Substitutions in a nanobody against the isomerase mll1393

The target was the uncharacterized isomerase mll1393 from Mesorhizobium japonicum.

Target sequence: MQTRNYLLYDVFTTERLAGNPLAVVLDCKGLDTIAMQAIAREFNLSETVFVLPPDNPKHKNRIRIFTPDYEMPFAGHPTVGSAIALAELAGESGAGIFVLEENIGPVRCAVSRHDGAAFAEFDLAKLPEPLQLEADPQAIGAALGLAPHEIGFENHRVAFWSAGVPYVTIPVANLEAAGRIRLDNQAWSELAPRKSEWAFASPYVYCRETVNHESAFHVRMIVPGTPSYEDPATGSAAAAFAGAIMHFDAPTDGISQLWIEQGLEMGRPSRIRLELTVQGGKLASARIGGHAVKVADGKLFI

Starting nanobody, numbered sequentially along the chain: ELQLVESGGGLVQAGGSLTVSCAASGFTFSRYAMGWSRQAPGKERELVAGISSGGSTYYADTVKGRFTISRDNAKNTLYLQMNSLKPEDTAMYYCARVDYGRYDYPYFDYWGQGTQVTVSG

The predicted pose of the binder on its target:
Amino acid sequence: MQTRNYLLYDVFTTERLAGNPLAVVLDCKGLDTIAMQAIAREFNLSETVFVLPPDNPKHKNRIRIFTPDYEMPFAGHPTVGSAIALAELAGESGAGIFVLEENIGPVRCAVSRHDGAAFAEFDLAKLPEPLQLEADPQAIGAALGLAPHEIGFENHRVAFWSAGVPYVTIPVANLEAAGRIRLDNQAWSELAPRKSEWAFASPYVYCRETVNHESAFHVRMIVPGTPSYEDPATGSAAAAFAGAIMHFDAPTDGISQLWIEQGLEMGRPSRIRLELTVQGGKLASARIGGHAVKVADGKLFI
Amino acid sequence: ELQLVESGGGLVQAGGSLTVSCAASGFTFSRYAMGWSRQAPGKERELVAGISSGGSTYYADTVKGRFTISRDNAKNTLYLQMNSLKPEDTAMYYCARVDYGRYDYPYFDYWGQGTQVTVSG
């Protein structure tokens, strides 16, 4: 086949040209892994999704998720964006539940309309757990370009959490402090824990003060590097952050839904919904969700 | 300030052995993954071997079983022991540091000037 149709969605947003961009390549039967990787490199987005027929006929589709350099077993905004894109292609779908087959396994997705826009969510496969952090808060503040008194608020302290991908969760005093952070990569490399044998964990900066009244927290996530990269919306970090919320805020039993705003400083405003189900003072389950909006479509000549 | 200085290259006969080394300075060596890459004339640079900060190793298929990467964190030195050398191993060998990855995959942010290994025969 000489062509493939693709869709471009912005995920974790109701507005075009915001959120985290996602390319969705349709009808990918017959593409091999080398071709998929080359196409993902051509798009040069955080991730590109390739839609395949499901192995189990009861499932909606199989998807494969690629960064420009590597295939992922699972990723949050690609799952949300793919679920919405596939539901909208089906046309008349309203609310629905279906399964996307991902390399990590089947992922159950709920798609609905929320405030007049398409919304998707999925259950976390792994709940957040605390990890040991030896870093000095004063050193963390310096690595972010902040004074020591600007690190922390209320009872919130620097911590290290993972729901699959670990993040250093860093409370800062307010929006002004969050807006001034500038990651010193060399300083960070001297204090950061590892996210893997090959890489240091990323800082996830948060504060209680928000730009949008609906948001519970304002956050920034910066991938260390030369150069560093600020992600507009990070589902895996929101999943890890659920651990910090449970630990420091101790929400009451029941279901809590929190909007987390991200990407405002880098110019791609985004919103991630975190749903927490608390039983007996403990997190029983959690969901990550958000909106997505179609931006473009086209054809790949390959 | 940040420096990677390779040494130990030279001319060796096919089937022979050679060890190249890399002296690192200007950063906390023990906290970084490190690797060796090579570039033959007219070819692109290729990753040969890597070693994580925790000691896990990676080898390209073309050298697996013949080459051994190691590190001495007390001396800030990276090594590549090359055995059963072939003419195809002739290349400039570069010591490289792994950066923080945007993805969980090795990305090299800095490398030295290289040391020439020439395999005759």
């Amino acid at each position: 086949m000489q062509t493939r149709n693709y869709l471009l969605y912005d995920v974790f947003t109701t507005e075009r040209l915001a959120g985290n961009p996602l390319a969705v390549v349709l009808d990918c039967k017959g593409l091999d892994t080398i071709a998929m990787q080359a196409i993902a490199r051509e798009f040069n987005l955080s991730e590109t999704v390739f839609v395949l027929p499901p192995d189990n006929p009861k499932h909606k589709n199989r998807i494969r998720i690629f960064t420009p350099d590597y295939e992922m077993p699972f990723a949050g905004h690609p799952t949300v964006g793919s679920a919405i894109a596939l539901a909208e292609l089906a046309g008349e779908s309203g609310a629905g539940i279906f399964v996307l087959e991902e390399n990590i396994g089947p992922v159950r997705c709920a798609v609905s309309r929320h405030d007049g826009a398409a919304f998707a969510e999925f259950d976390l496969a792994k709940l957040p757990e605390p990890l040991q952090l030896e870093a000095d808060p004063q050193a963390i503040g310096a690595a972010l370009g902040l004074a020591p008194h600007e690190i922390g608020f209320e009872n919130h302290r620097v911590a290290f959490w993972s729901a699959g991908v670990p993040y250093v969760t860093i409370p800062v005093a307010n929006l002004e402090a969050a807006g001034r952070i500038r990651l010193d990569n060399q300083a960070w490399s001297e204090l950061a824990p590892r996210k893997s044998e090959w890489a240091f964990a990323s800082p996830y900066v948060y504060c209680r003060e928000t730009v949008n009244h609906e948001s519970a927290f304002h956050v920034r996530m910066i991938v260390p590097g030369t150069p560093s990269y600020e992600d507009p919306a990070t589902g895996s970090a929101a999943a890890a952050f659920a651990g910090a919320i449970m630990h420091f805020d101790a929400p009451t039993d029941g279901i809590s839904q929190l909007w987390i705003e991200q990407g405002l400083e880098m110019g791609r405003p985004s919103r991630i919904r975190l749903e927490l189900t608390v039983q007996g003072g403990k997190l029983a389950s959690a969901r990550i969700g958000g909106h997505a909006v179609k931006v473009a479509d086209g054809k790949l000549f390959i | 300030e940040l420096q990677l200085v390779e040494s130990g290259g030279g001319l060796v006969q096919a089937g022979g052995s050679l060890t190249v080394s890399c002296a690192a300075s200007g950063f906390t060596f023990s906290r970084y993954a490190m690797g060796w890459s090579r570039q033959a004339p007219g070819k692109e640079r290729e990753l040969v071997a890597g070693i994580s900060s925790g000691g896990s190793t990676y080898y390209a298929d073309t050298v697996k079983g013949r080459f051994t990467i190691s590190r001495d964190n007390a001396k800030n030195t990276l090594y590549l022991q090359m055995n059963s050398l072939k003419p195809e191993d002739t290349a400039m060998y570069y010591c490289a540091r792994v950066d923080y990855g945007r993805y969980d995959y090795p990305y090299f942010d800095y490398w030295g000037q290289g040391t020439q290994v020439t395999v005759s025969g």

All structures and binding effects were computed rather than measured.

The first variant put tryptophan in place of Gly101 and phenylalanine in place of Pro106, both in the nanobody's CDR3 loop. Computed binding went down. Gly101 had hydrogen-bonded through its backbone to target Lys195, and Pro106 had rested against target Trp198. The variant could not be placed reliably, perhaps because glycine and proline had helped shape the loop. The starting design remained the current lead.

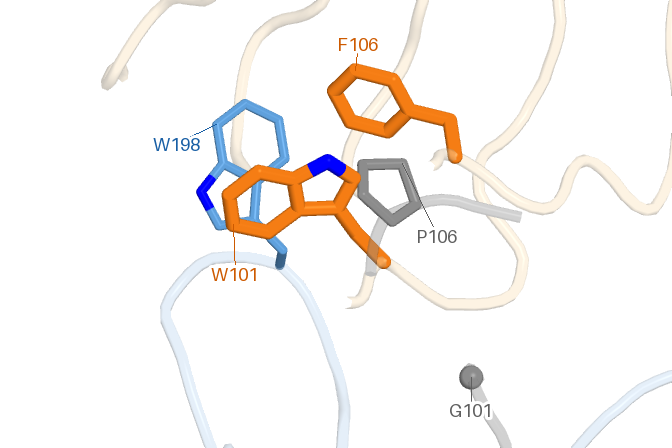
Tryptophan in place of Gly101 and phenylalanine in place of Pro106 near target Trp198, with the old binder overlaid on the new pose, old side chains gray, new ones orange and target residues blue. The close-ups each come from a single predicted structure, whose polar contacts are dashed; the text goes by what most predictions agree on, which may be fewer bonds.

With threonine in place of Ala33 in CDR1 and glycine in place of Val98 in CDR3, computed binding went up. Threonine kept alanine's packing against target Trp198, while glycine gave up valine's faint contact with it. Nanobody Tyr100 gained contacts with target Asn185 and Gly225, and nanobody Arg102 left target Tyr229, suggesting that CDR3 had resettled. Both substitutions were carried forward.

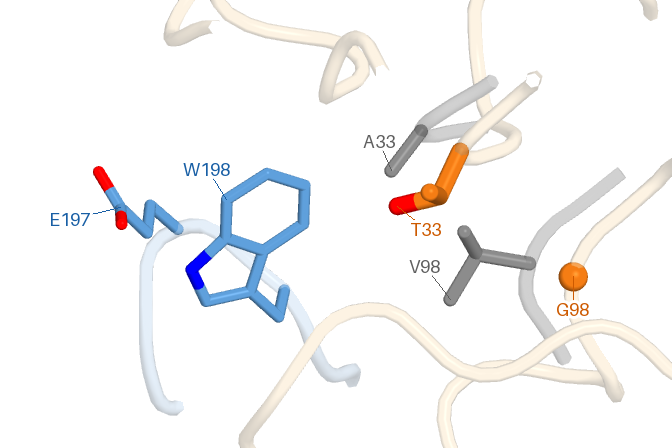
Threonine in place of Ala33 and glycine in place of Val98, with target Glu197 and Trp198.

Methionine in place of Gly101 and phenylalanine in place of Tyr105 left computed binding about the same. Methionine traded glycine's backbone hydrogen bond with target Phe200 for packing against Val223, Gly225 and Tyr229. Phenylalanine lost tyrosine's contacts with target Asp69 and Tyr70 and only grazed Trp198. Nearby in the nanobody, Tyr100 gained hydrogen bonds while Arg102 and Asp104 lost theirs. Gains and losses may have cancelled, and the current lead was kept.

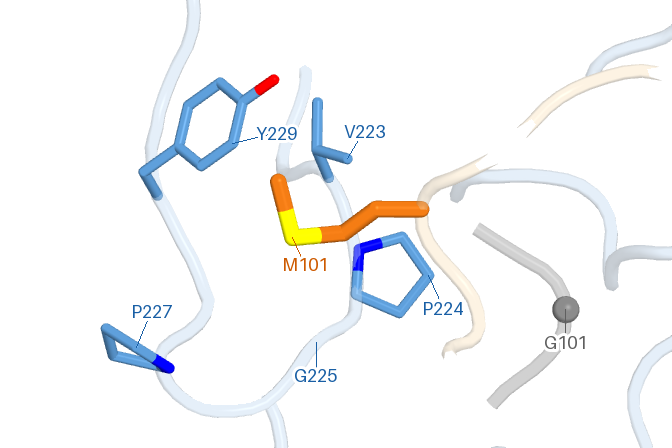
Methionine in place of Gly101, with the old binder overlaid, near target Val223, Gly225 and Tyr229.

Next came alanine in place of Thr33, lysine in place of Arg97 and serine in place of Tyr107. Computed binding went up, making this variant the current lead. Position 33 lay against target Trp198 either way, and CDR3 positions 97 and 107 had no lasting contact with the target before or after. The contacts did not explain the gain.

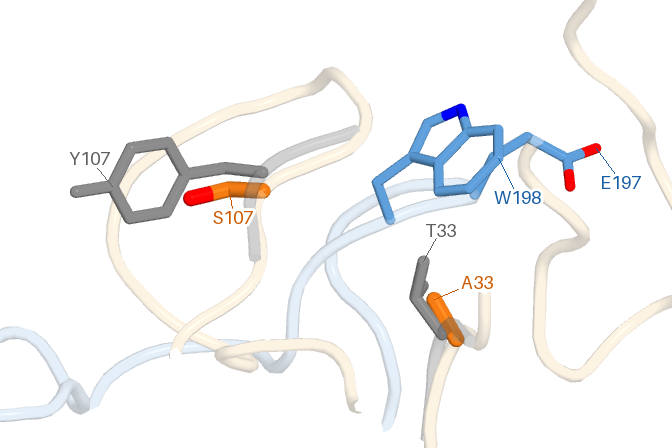
Alanine in place of Thr33 and serine in place of Tyr107, with target Glu197 and Trp198.

Methionine in place of Arg31 in CDR1, together with glutamine in place of Asp99 in CDR3, sent computed binding down. Arg31 had hydrogen-bonded to the backbone of target Ser189 and Ala192 and leaned on Glu190 and Phe200. The nanobody now sat differently, with Met31 against target Asp249 and Gln99 at target Ile255 and Ser256. Methionine cannot supply arginine's side-chain hydrogen bonds, so an anchor may have been lost. The variant was dropped.

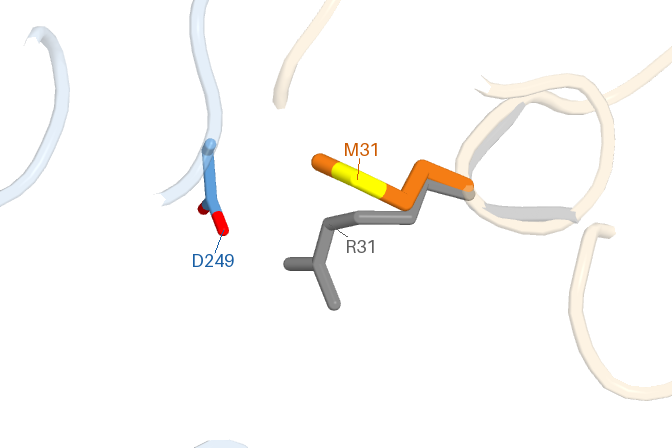
Methionine in place of Arg31, with the old binder overlaid, beside target Asp249.

Another variant had lysine in place of Arg31 and phenylalanine in place of Arg102. Computed binding went down sharply, and the current lead stayed. No dependable model of the complex emerged. Both arginines had donated hydrogen bonds to the target's backbone, Arg102 at target Pro227. Lysine keeps the charge but lacks arginine's branched donor group, and the phenylalanine ring has no such donor, so either substitution could have been responsible.

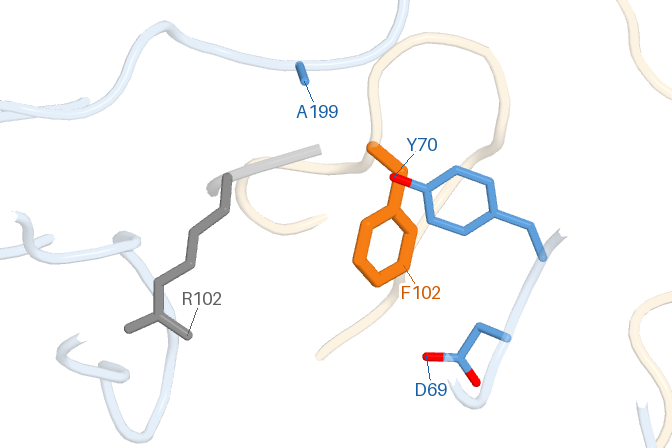
Phenylalanine in place of Arg102, with the old binder overlaid, near target Asp69, Tyr70 and Ala199.

With arginine in place of Lys97 and serine in place of Gly98, computed binding went up by a large margin. Neither position held a contact with the target before or after. However, nanobody Asp99 and Tyr110 gained hydrogen bonds to target Thr226, while nanobody Ser52 lost its bond to target Glu197 and nanobody Arg102 left target Val223. The substitutions probably acted indirectly, by positioning the base of CDR3. This variant became the current lead.

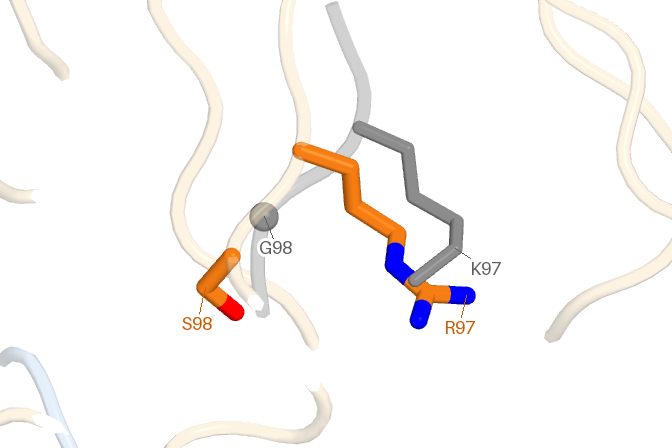
Arginine in place of Lys97 and serine in place of Gly98, with no target residue near enough to show.

Glutamine in place of Ser98 and lysine in place of Ser107 brought computed binding down slightly. Neither serine had engaged the target steadily, whereas glutamine brushed target Trp198 and lysine formed a salt bridge with target Asp69. Elsewhere, nanobody Arg31 came close to the similarly charged target Arg194, and nanobody Arg102 lost its bond to target Pro227. Those costs may have outweighed the new contacts, and the variant was set aside.

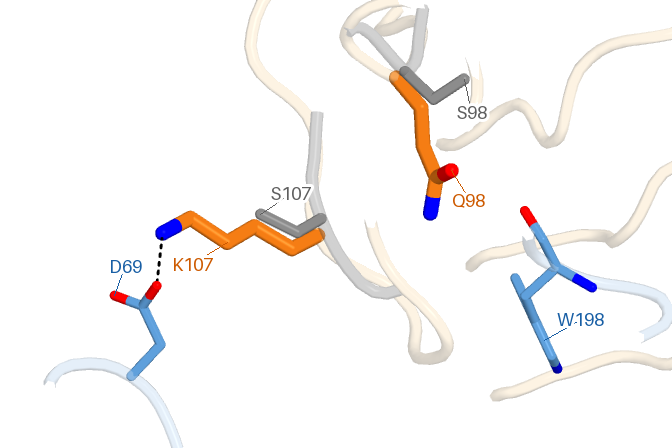
Lysine in place of Ser107 and glutamine in place of Ser98, with target Asp69 and Trp198.

Tryptophan in place of Ala33 was then combined with valine in place of Ile51 and leucine in place of Tyr58, the latter two in CDR2. Computed binding went down steeply. Ala33 had fitted against target Trp198, with nanobody Ile51 and Tyr58 at the fringe of that contact, and the variant had no trustworthy placement. A bulky ring at position 33 plausibly crowded the target's tryptophan, though it was not tested alone. None of these substitutions was kept.

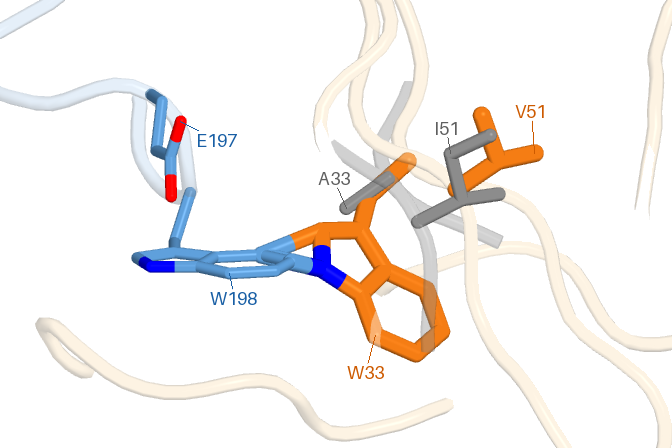
Tryptophan in place of Ala33 and valine in place of Ile51, with target Glu197 and Trp198.

For arginine in place of Thr28, aspartate in place of Ser98 and lysine in place of Ser107, computed binding was essentially unchanged. In CDR1, Thr28 had already hydrogen-bonded to target Glu190, and arginine replaced that with a salt bridge and a bond to its backbone, while nanobody Arg31 lost its packing there. Aspartate skimmed target Trp198, and lysine paired with target Asp69. Exposed salt bridges often barely repay the cost of shedding water, which may explain the result. The current lead stood.

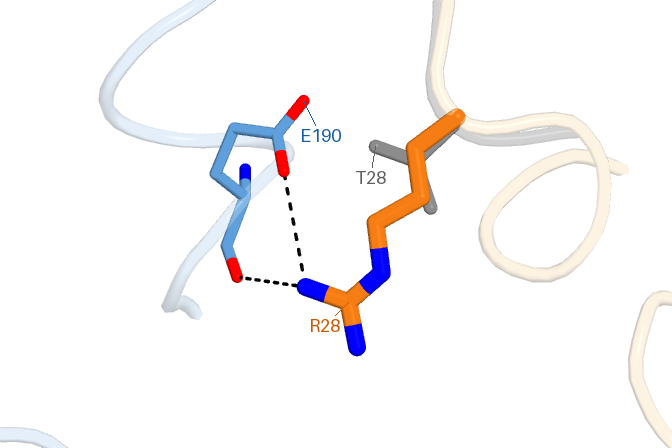
Arginine in place of Thr28, beside target Glu190.

The next variant carried aspartate in place of Ser98, histidine in place of Tyr103 and lysine in place of Ser107. Computed binding went up slightly. Aspartate made glancing contact with target Trp198, as did lysine with target Asp69. Histidine, like tyrosine, only brushed target Trp198 and Ala199. Nanobody Asp104 gained packing against target Ala199, which may have helped, although nanobody Arg31 again left target Glu190. All three substitutions entered the current lead.

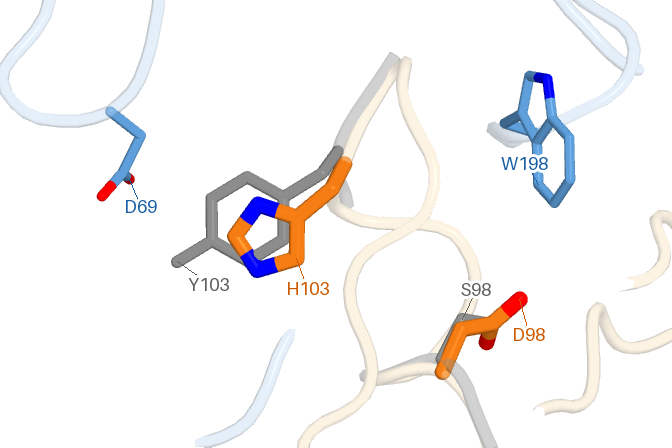
Histidine in place of Tyr103 and aspartate in place of Ser98, with target Asp69 and Trp198.

With tryptophan in place of Tyr58 and tyrosine in place of His103, computed binding probably went down. Tryptophan gained only a light touch on target Trp198, and position 103 kept its marginal contacts. Nanobody Tyr32 lost packing against target Ser189, while nanobody Arg31 regained target Glu190 but approached the positive Arg194. These mixed changes offered no clear cause, and the current lead was retained.

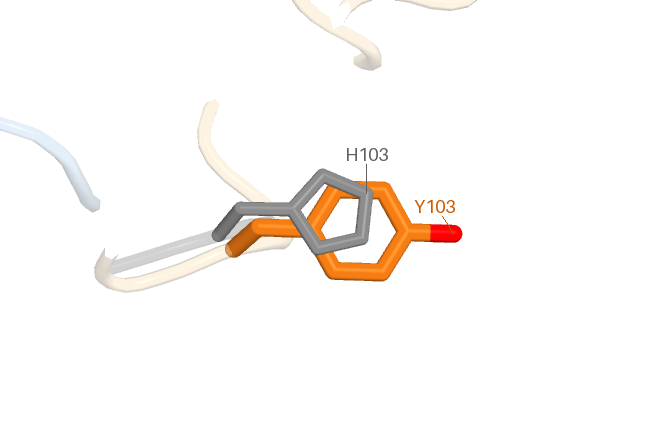
Tyrosine in place of His103, with no target residue near enough to show.

Serine in place of Asp99, paired with tyrosine in place of His103, took computed binding down. Asp99 had nestled against target Gly225 and Thr226, hydrogen-bonding to both the backbone and side chain of the threonine. Serine kept only the backbone bond, and nanobody Tyr100 and Asp104 lost packing on target Thr226 and Ala199, respectively. Position 103 stayed peripheral, so the shorter, neutral serine seemed the likelier cause. The variant was not adopted.

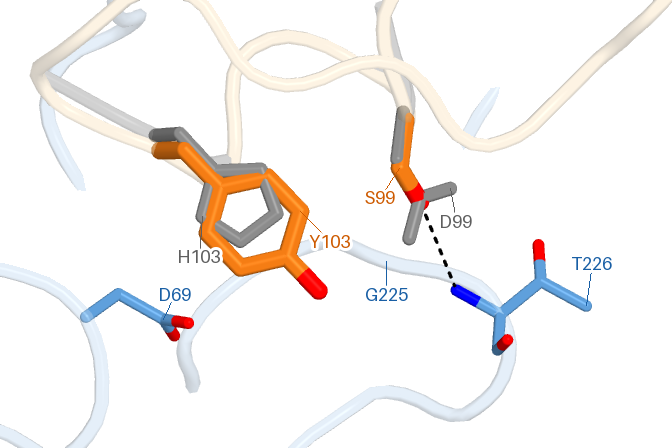
Serine in place of Asp99 and tyrosine in place of His103, with target Asp69, Gly225 and Thr226.

A further variant had lysine in place of Thr28, serine in place of Gly50 in CDR2 and tyrosine in place of His103. Computed binding went down slightly, leaving the current lead unchanged. Lysine lay against target Glu190 without threonine's hydrogen bond, serine made firmer contact than glycine with target Trp198, and position 103 remained at the margin. The lost bond may have mattered more than the added packing.

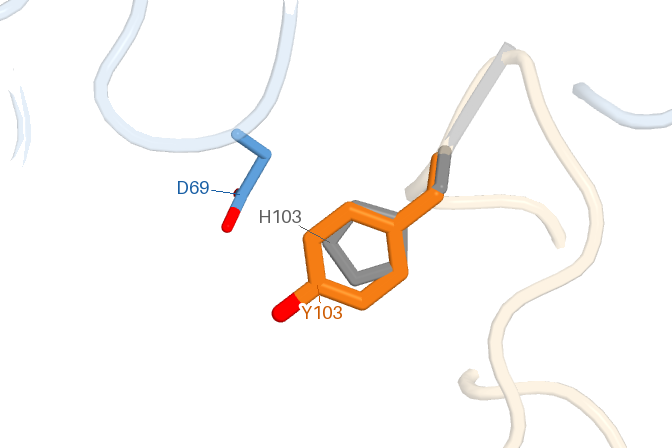
Tyrosine in place of His103, near target Asp69.

The best design overall had aspartate in place of Val98, histidine in place of Tyr103 and lysine in place of Tyr107. Relative to the start, its computed binding went up greatly, and its interface was predicted with confidence.

Final sequence: ELQLVESGGGLVQAGGSLTVSCAASGFTFSRYAMGWSRQAPGKERELVAGISSGGSTYYADTVKGRFTISRDNAKNTLYLQMNSLKPEDTAMYYCARDDYGRHDYPKFDYWGQGTQVTVSG

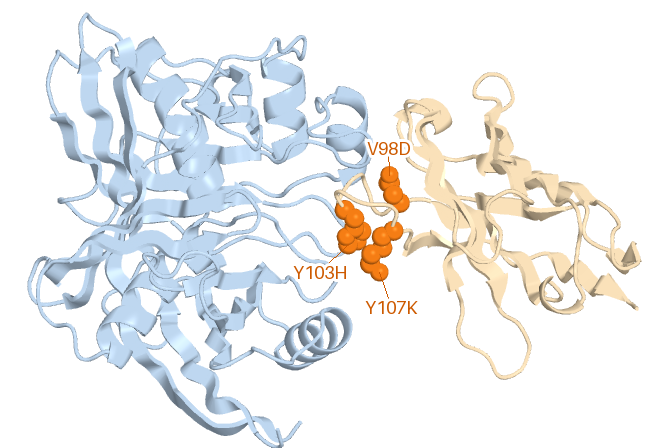
The whole final complex, with the target pale blue, the nanobody pale orange and side chains that differ from the start as orange spheres.

Overall, the predictions favored hydrogen-bonding side chains in CDR1 facing the target's helix: Thr28 at target Glu190, Tyr32 at target Ser189 and Arg31 reaching the target's backbone. Target Glu197 was met by the hydroxyls of nanobody Ser52 and Ser56, and target Trp198 by nanobody Pro106 and a small residue at position 33. In CDR3, the favored arrangement had Asp99 and Tyr110 bonding to target Thr226, the Gly101 backbone to target Phe200 and Asp104 to target Ser196. The aromatic Tyr100 lay against target Asn185 and Gln186, and nanobody Tyr105 against target Asp69 and Tyr70.

The predicted gains came with substitutions that changed little direct contact themselves, most notably arginine at 97 together with serine at 98, whereas variants with new salt bridges brought no net benefit. Although every substitution was tried in combination, the predictions argued against replacing nanobody Arg31 or Asp99, and against large aromatic side chains at positions 33, 101 and 106.